# Designing a helical minibinder against a DUF1801 protein

The target is a DUF1801 domain-containing protein from an unclassified Virgibacillus, and the sequence shown may be one domain of it.

Target sequence: MYGQKTQETDNSVIEFIENGESIERREEAYMLIDVFSEVTGYDPKMWRTGIIGFGKYNYYFPSGHEGEAPLVGFSPRKAKIGLYIEVEDIQCGELLKQLGPYTVGKYCMYINKVEDIHLDTLKAVVKRSVANLQEKHPHGD

Starting minibinder, 93 residues: PSLRTDLEIYARLALRWLRRMARGGGRSGSSRAFARFILRQMAARLERYDPSDPWIRYARELIERALETEDAREFAFFMLLILASLLQRLRRQ

Folding the sequences together gives this model.
Amino acid sequence: MYGQKTQETDNSVIEFIENGESIERREEAYMLIDVFSEVTGYDPKMWRTGIIGFGKYNYYFPSGHEGEAPLVGFSPRKAKIGLYIEVEDIQCGELLKQLGPYTVGKYCMYINKVEDIHLDTLKAVVKRSVANLQEKHPHGD
Amino acid sequence: PSLRTDLEIYARLALRWLRRMARGGGRSGSSRAFARFILRQMAARLERYDPSDPWIRYARELIERALETEDAREFAFFMLLILASLLQRLRRQ
């Protein structure tokens, strides 16, 4: 899912959100931070890809090079919010049907507004995804 | 980036948390996790300003005490003190 340029940074998450698009998008970002930090136990961190990520794990590219990625994350983009949740191996199809409207992109799910989705369902999907990633990658943070 | 702008942001975030806590949102331990994140970010931001300023020292002490607190009611009390301190300083700007 993530490329080799994905890296965690020390850049301020608050500064990123506050310099962002709109008051509505700011609140949506803080709502997602509430959800993701609750489920994961991690603080949000800025990643080079413009993702607000929670936790970290290492993986290998087919070439053998090592990369790193957040366990879960989101990007509060102008038009849509990207949700970076690994779902392929966790059999969450029924949960996803209950999430609310989303579309699937190349690297993430997209939602239009946080108010359009069911946050308890999102927590459940994220919890399954993170548990699976931590089982597969026990040395990640 | 200025002191006034920083104070406005963190006052809004403290108020946001306190309002959500008052509506029953503060029962979750993860709700305090976000508040603790806000406080750590605020502390880091305050490092940009004069450390000999009595208000800066006071604000940093409040944040440290809040971050050391395990009890939910005491934590909320520190958040109230932090908000009050931010608003008082903003009025003097």
């Amino acid at each position: 899912m993530y490329g080799q340029k994905t890296q965690e940074t020390d850049n301020s998450v608050i500064e990123f959100i506050e310099n962002g698009e709109s008051i509505e998008r700011r609140e949506e970002a803080y709502m997602l931070i509430d959800v993701f930090s609750e489920v994961t136990g991690y603080d949000p961190k800025m990643w080079r890809t413009g993702i607000i990520g929670f936790g970290k794990y290492n993986y290998y590219f087919p070439s053998g090079h090592e990369g790193e990625a957040p366990l879960v994350g989101f990007s509060p983009r102008k038009a849509k919010i990207g949700l970076y949740i690994e779902v392929e191996d966790i059999q969450c199809g029924e949960l996803l049907k209950q999430l609310g409207p989303y579309t699937v992109g190349k690297y993430c799910m997209y939602i239009n507004k946080v108010e359009d989705i069911h946050l308890d369902t999102l927590k459940a999907v994220v919890k399954r995804s993170v548990a699976n990633l931590q089982e597969k990658h026990p040395h990640g943070d | 980036p200025s002191l006034r702008t920083d104070l406005e942001i963190y006052a809004r975030l403290a108020l946001r948390w306190l309002r959500r806590m008052a509506r029953g949102g503060g029962r979750s331990g993860s709700s305090r996790a976000f508040a603790r994140f806000i406080l750590r970010q605020m502390a880091a931001r305050l490092e940009r300003y004069d450390p000999s300023d009595p208000w800066i020292r006071y604000a940093r002490e409040l944040i440290e005490r809040a971050l050391e607190t395990e009890d939910a009611r005491e934590f909320a009390f520190f958040m109230l003190l932090i908000l009050a301190s931010l608003l008082q300083r903003l009025r003097r700007q």

The site is mostly helical and strongly acidic. Target residues I14, Y30, I33 and P44 offer nonpolar surface, while E15, E18, E27, D34, E38 and D43 supply negative charge, with R26 a basic exception. The binder meets this surface with helices 1 and 2, both rich in arginine.

Every structure here is computed, and every binding outcome is inferred from those models without measurement. Each candidate carries one or two replacements and is compared with its parent, the best design so far.

## Contacts along the two helices

The first candidate combines L13A and R45A. In the parent, L13 on helix 1 rests against target I14 and Y30, and R45 on helix 2 forms a salt bridge with target E15. Against the target, this variant is predicted to perform far worse than the parent. Both alanines make only glancing contact, and binder R16 loses its bridge to target D34. Binder I9 gains packing on target I14 and E15, but binder D6 now lies near the like charge of E15. Poorer charge pairing may contribute, although this candidate cannot separate the two replacements.

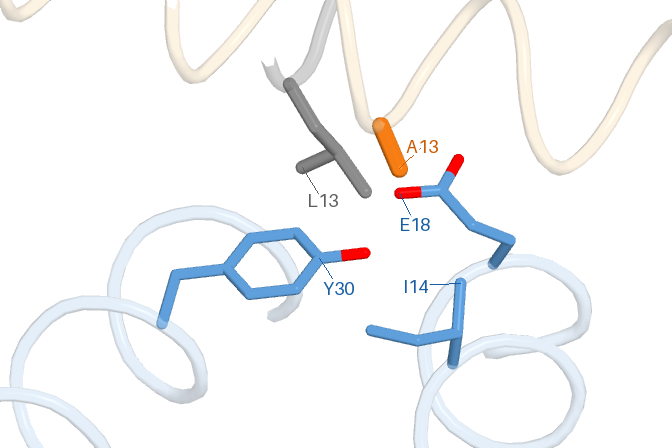
L13A is shown with the old side chain in gray, the new one in orange, and target I14, E18 and Y30 in blue. Throughout, dashed lines are the polar contacts of just the one model drawn; some don't hold up in repeat predictions, and the text doesn't count them.

R12K and R16N both alter helix 1. R12 pairs with target E18 near target R26, while R16 lies across target E27 and Y30 and bridges to E27 and D34. When the variant is set against the parent, its predicted binding is far inferior. K12 preserves the arginine's charge contacts, whereas N16 keeps only a hydrogen bond to target E27. The visible loss is at position 16, but the lysine may share responsibility.

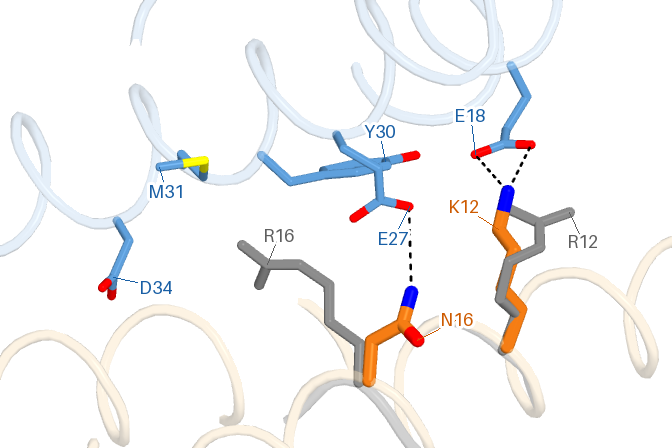
R16N and R12K are shown with target E18, E27, Y30, M31 and D34.

On helix 2, A33R replaces an alanine that grazes target D43, and Q41E replaces a glutamine lying against target I14. Together they are predicted to favor binding. R33 reaches target D43 to form a salt bridge, and both packs against target G41 and hydrogen bonds to its backbone. E41 stays on target I14 and adds a hydrogen bond to target S12. Either set of polar contacts could explain the gain. This candidate becomes the parent.

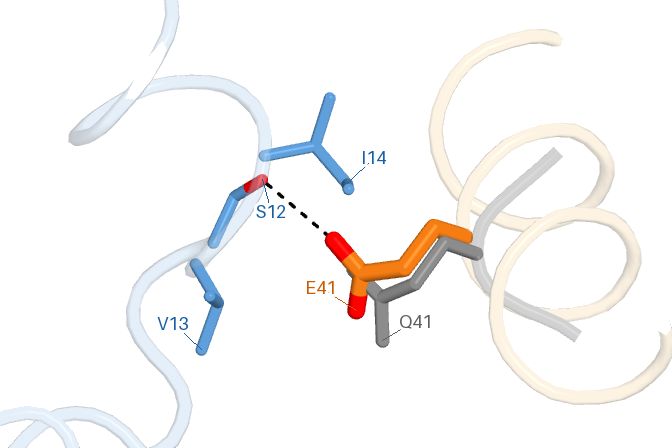
Q41E is shown beside target S12, V13 and I14.

## Helix 2 and the surface around target I14

R45I and R48E replace two arginines that each pair with target E15 in the new parent. The variant is predicted to perform far worse. Neither new residue holds a steady contact, and binder F37 loses its packing against target V13. Isoleucine cannot complement a carboxylate and glutamate would repel one, so the loss of positive charge here is a likely cause, with each position's share unknown.

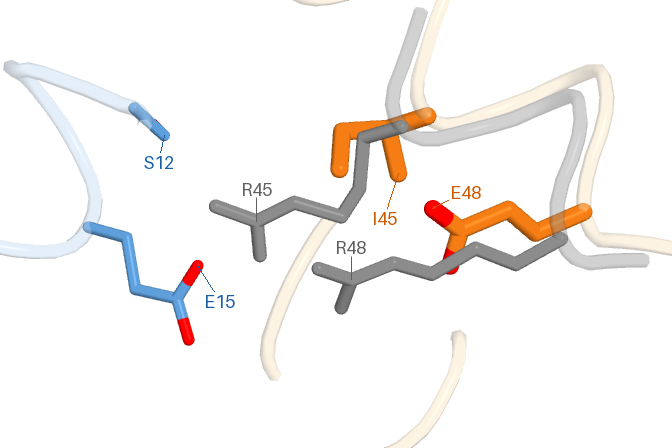
R45I and R48E are shown with target S12 and E15.

E41R reverses the charge of the residue that hydrogen bonds to target S12 and touches target I14. Compared with the parent, its modelled binding is inferior. R41 still lies on I14, but the hydrogen bond disappears, as does the contact between binder F37 and target V13. The position appears to suit a hydrogen bond acceptor, a role the arginine side chain cannot fill.

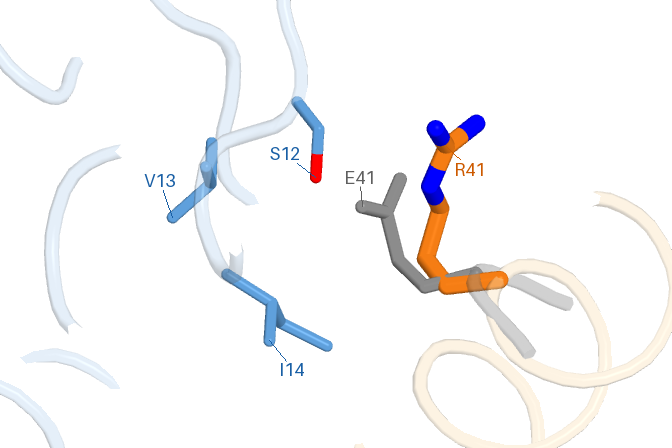
E41R is shown beside target S12, V13 and I14.

F37V removes an aromatic ring that spans target V13, I14, D43 and P44. The replacement has a roughly neutral influence on predicted binding. Valine reaches only D43, but binder I38 now packs against target I14 and binder E41 against target S12. These neighbors may compensate for the missing ring. The parent keeps F37.

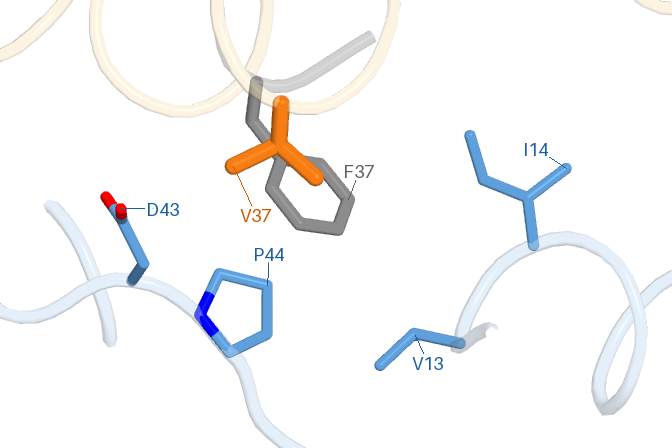
F37V is shown with target V13, I14, D43 and P44.

F34T puts a small polar residue in place of a phenylalanine that rests on target Y30 and I33. Against the target, the variant is predicted to perform better than the parent. Binder T34 forms a hydrogen bond to target D34. A hydroxyl is plausibly a better neighbor for this carboxylate than a bulky ring, even one with nonpolar contacts of its own. F34T is carried forward.

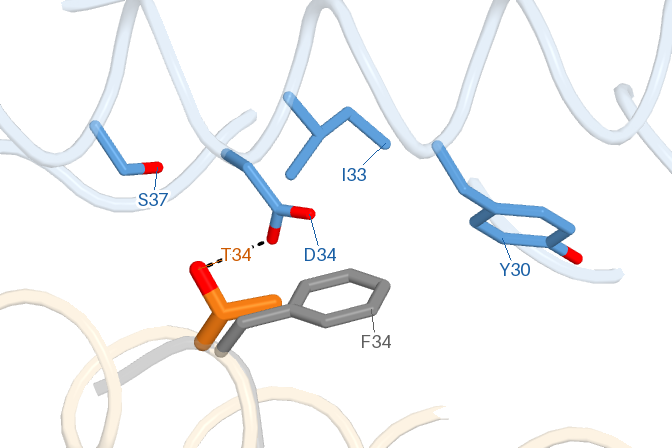
F34T is shown with target Y30, I33, D34 and S37.

## The amino terminus and the helix faces

P1N changes the binder's first residue, a loop proline with no lasting target contact. Set against the parent, the variant is about the same in computed binding. N1 only brushes target E15 and N19, and binder S30 gains a hydrogen bond to target E38. The terminus is probably too loosely engaged to matter much, and P1 stays.

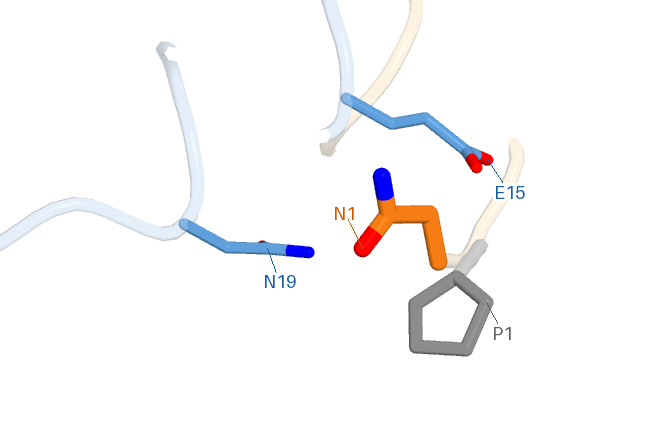
P1N is shown near target E15 and N19.

L13A now appears alone, again removing the leucine that lies against target I14 and Y30. In this parent it is predicted to favor binding. A13 hardly reaches the target, but binder I9 gains packing on target I14 and E15, and binder R16 exchanges its bridge to target D34 for one to target E18. The small side chain may let its neighbors settle more favorably. L13A is carried forward.

The contrast with the first candidate casts suspicion on R45A. However, the parent has since changed at positions 33, 34 and 41, so the value of A13 may also depend on its surroundings.

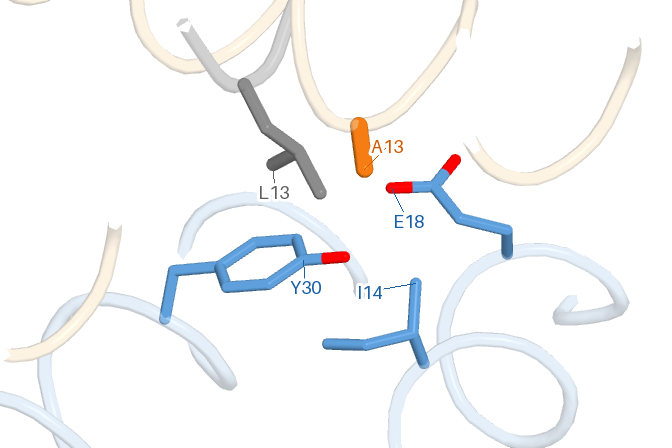
L13A is shown with target I14, E18 and Y30.

R33E reverses the charge of the arginine that touches target S37, bonds to the backbone of target G41 and pairs with target D43. The variant is predicted to perform on par with the parent. E33 makes no steady contact, so the arginine's interactions seem to add little on balance. This points toward Q41E as the more useful half of the earlier pair, without proving it. R33 is retained.

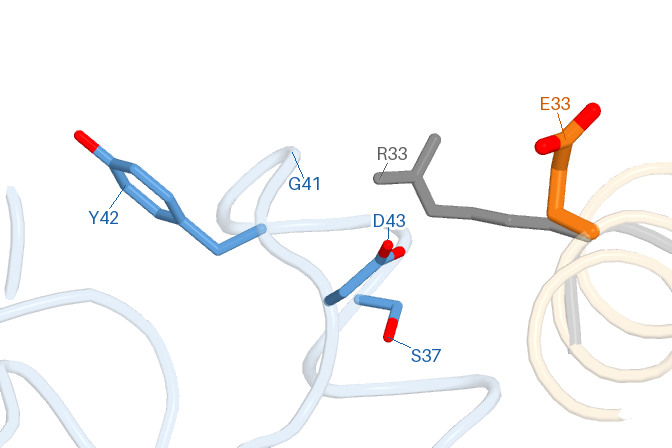
R33E is shown with target S37, G41, Y42 and D43.

Y10F removes the hydroxyl from a helix 1 tyrosine that leans on target I14. Its predicted binding is essentially indistinguishable from the parent's. F10 keeps that packing, and binder R12 adds a hydrogen bond to the backbone of target E18. The ring alone appears sufficient for the contact, and the parent is unchanged.

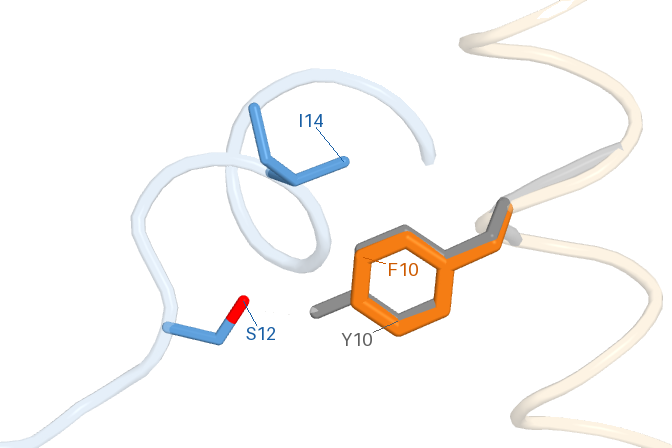
Y10F is shown beside target S12 and I14.

## Helix 1 and the charges around target Y30

R16Q and F37H alter both helices at once. R16 bridges to target E18 and E27 and lies along target R26, E27 and Y30, while F37 covers target V13, I14, D43 and P44. The pair is predicted to disfavor binding strongly. Q16 retains only Y30, and H37 only I14 and P44, though binder S30 gains a hydrogen bond to target E38. Weakening both helices' contacts together may be more than the interface can absorb, but neither replacement can be blamed alone.

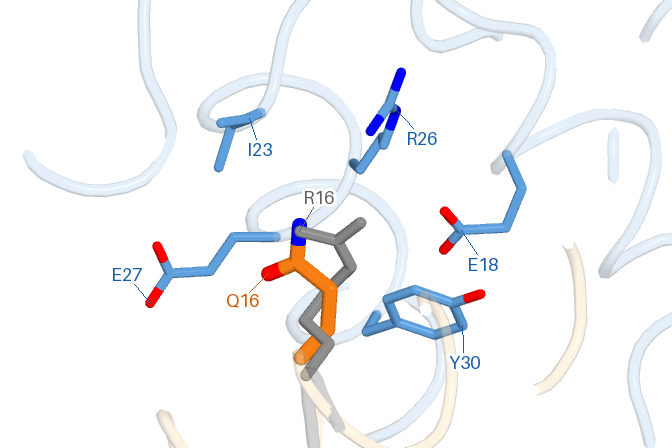
R16Q is shown with target E18, I23, R26, E27 and Y30.

R16D changes only that arginine, which pairs with target E18 and E27 but also sits near the positive target R26. The variant is predicted to perform about as well as the parent. D16 forms a salt bridge with R26, at the price of lying near E18. Binder R12 trades its bridge to E18 for a backbone hydrogen bond, binder R20 gains packing on target Y30, and binder R19 approaches the like charge of R26. Because this patch offers both charges, gains and losses may roughly cancel. R16 stays.

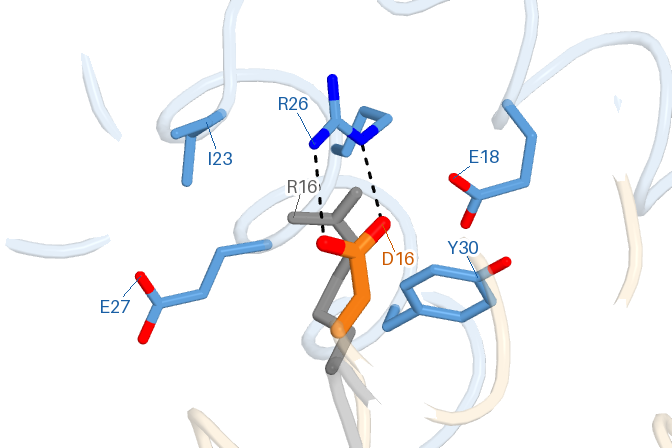
R16D is shown with target E18, I23, R26, E27 and Y30.

Farther along helix 1, R23K replaces an arginine that only skims target E27. Set against the parent, the variant shows about the same modelled binding. K23 has no persistent contact, as suits a peripheral position where the charge is conserved and there is little to lose. The replacement is not adopted.

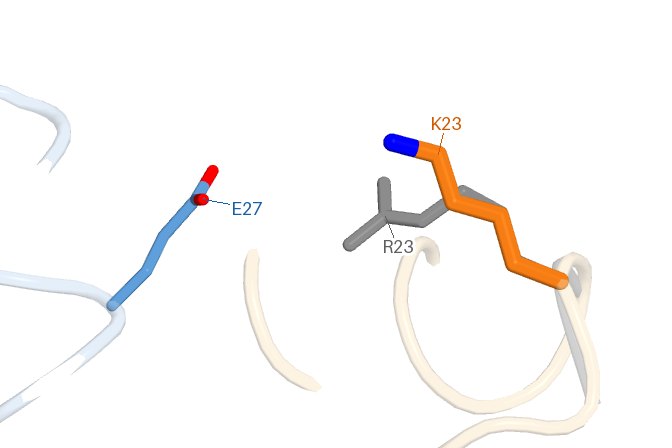
R23K is shown near target E27.

A13R introduces a long, charged side chain where alanine lightly touches target I14, E18 and Y30. It strongly disfavors predicted binding. R13 bridges to target E18 and E27 and packs against Y30, yet binder I9 loses target I14 and E15, and binder R16 loses its bridge to E18. These are the very contacts that appear with L13A. Bulk at position 13 therefore seems to cost the neighbors more than new salt bridges repay.

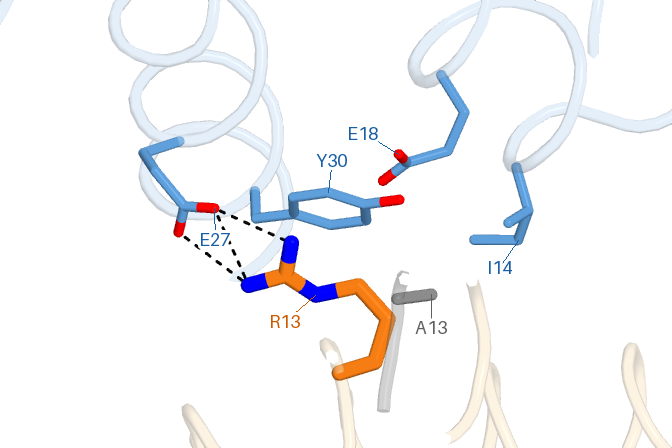
A13R is shown with target I14, E18, Y30 and E27.

## Target D34 and the loops of the site

R20K and F37L are both conservative replacements. R20 on helix 1 pairs with target D34, and F37 lies over target V13, I14, D43 and P44. Against the target, the variant is predicted to perform far worse than the parent. K20 loses the bridge and merely grazes target M31, L37 keeps only I14 and P44, and binder T34 leaves target I33. New hydrogen bonds, from binder Y10 to target S12 and from binder R12 to the backbone of target E18, do not compensate. The earlier tolerance of F37V makes R20K a suspect, but that comparison involves a different side chain and parent.

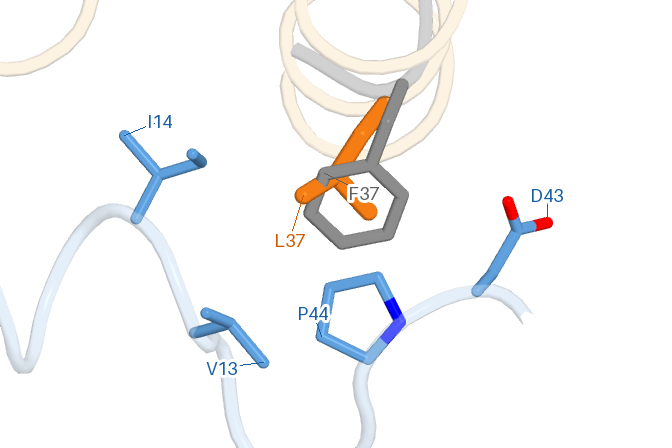
F37L is shown with target V13, I14, D43 and P44.

E41K replaces a glutamate that, in this parent, packs against target S12 and I14 and hydrogen bonds to S12 and the backbone of target V13 and I14. Compared with the parent, its predicted binding is inferior. K41 holds no steady contact. A carboxylate can accept hydrogen bonds from exposed backbone amides at the start of a helix, whereas lysine cannot, an explanation that also fits E41R. E41 is retained.

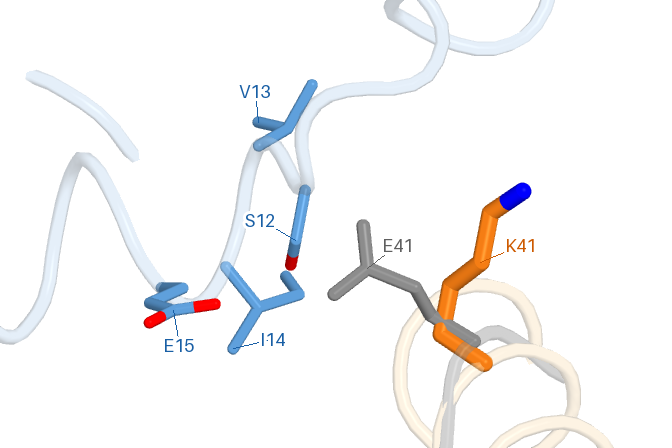
E41K is shown with target S12, V13, I14 and E15.

## The interface as a whole

The best design carries L13A, A33R, F34T and Q41E. It is predicted to bind far better than the starting design, and its interface is modelled with confidence.

Final sequence: PSLRTDLEIYARAALRWLRRMARGGGRSGSSRRTARFILREMAARLERYDPSDPWIRYARELIERALETEDAREFAFFMLLILASLLQRLRRQ

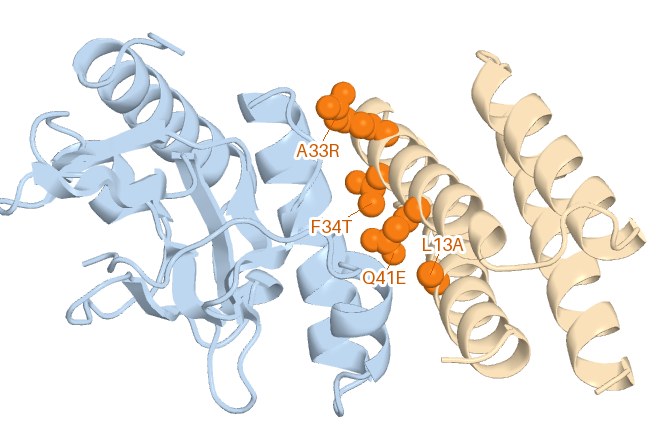
The final complex is shown with the target in pale blue, the binder in pale orange, and the side chains that differ from the start as orange spheres.

The predictions favor a binder that surrounds target I14 with nonpolar surface, supplied here by I9, Y10, F37 and I38. The clearest preferences are for a small residue at binder position 13, where alanine surpasses leucine and arginine, a small hydroxyl-bearing residue at 34 facing target D34, and a glutamate at 41 to accept hydrogen bonds from target S12 and the adjoining backbone.

Around this center, the models favor keeping binder R12, R16, R20 and R45 opposite target E18, E27, D34 and E15, although the evidence comes from paired replacements, and position 16 also accepts an aspartate that pairs with target R26. Binder positions 1, 10, 23, 33 and 37 tolerate the single replacements tried. The predictions argue against bulk at 13, positive charge at 41, removing both arginines at 45 and 48, and changing R16 together with R12, or F37 together with R16 or R20.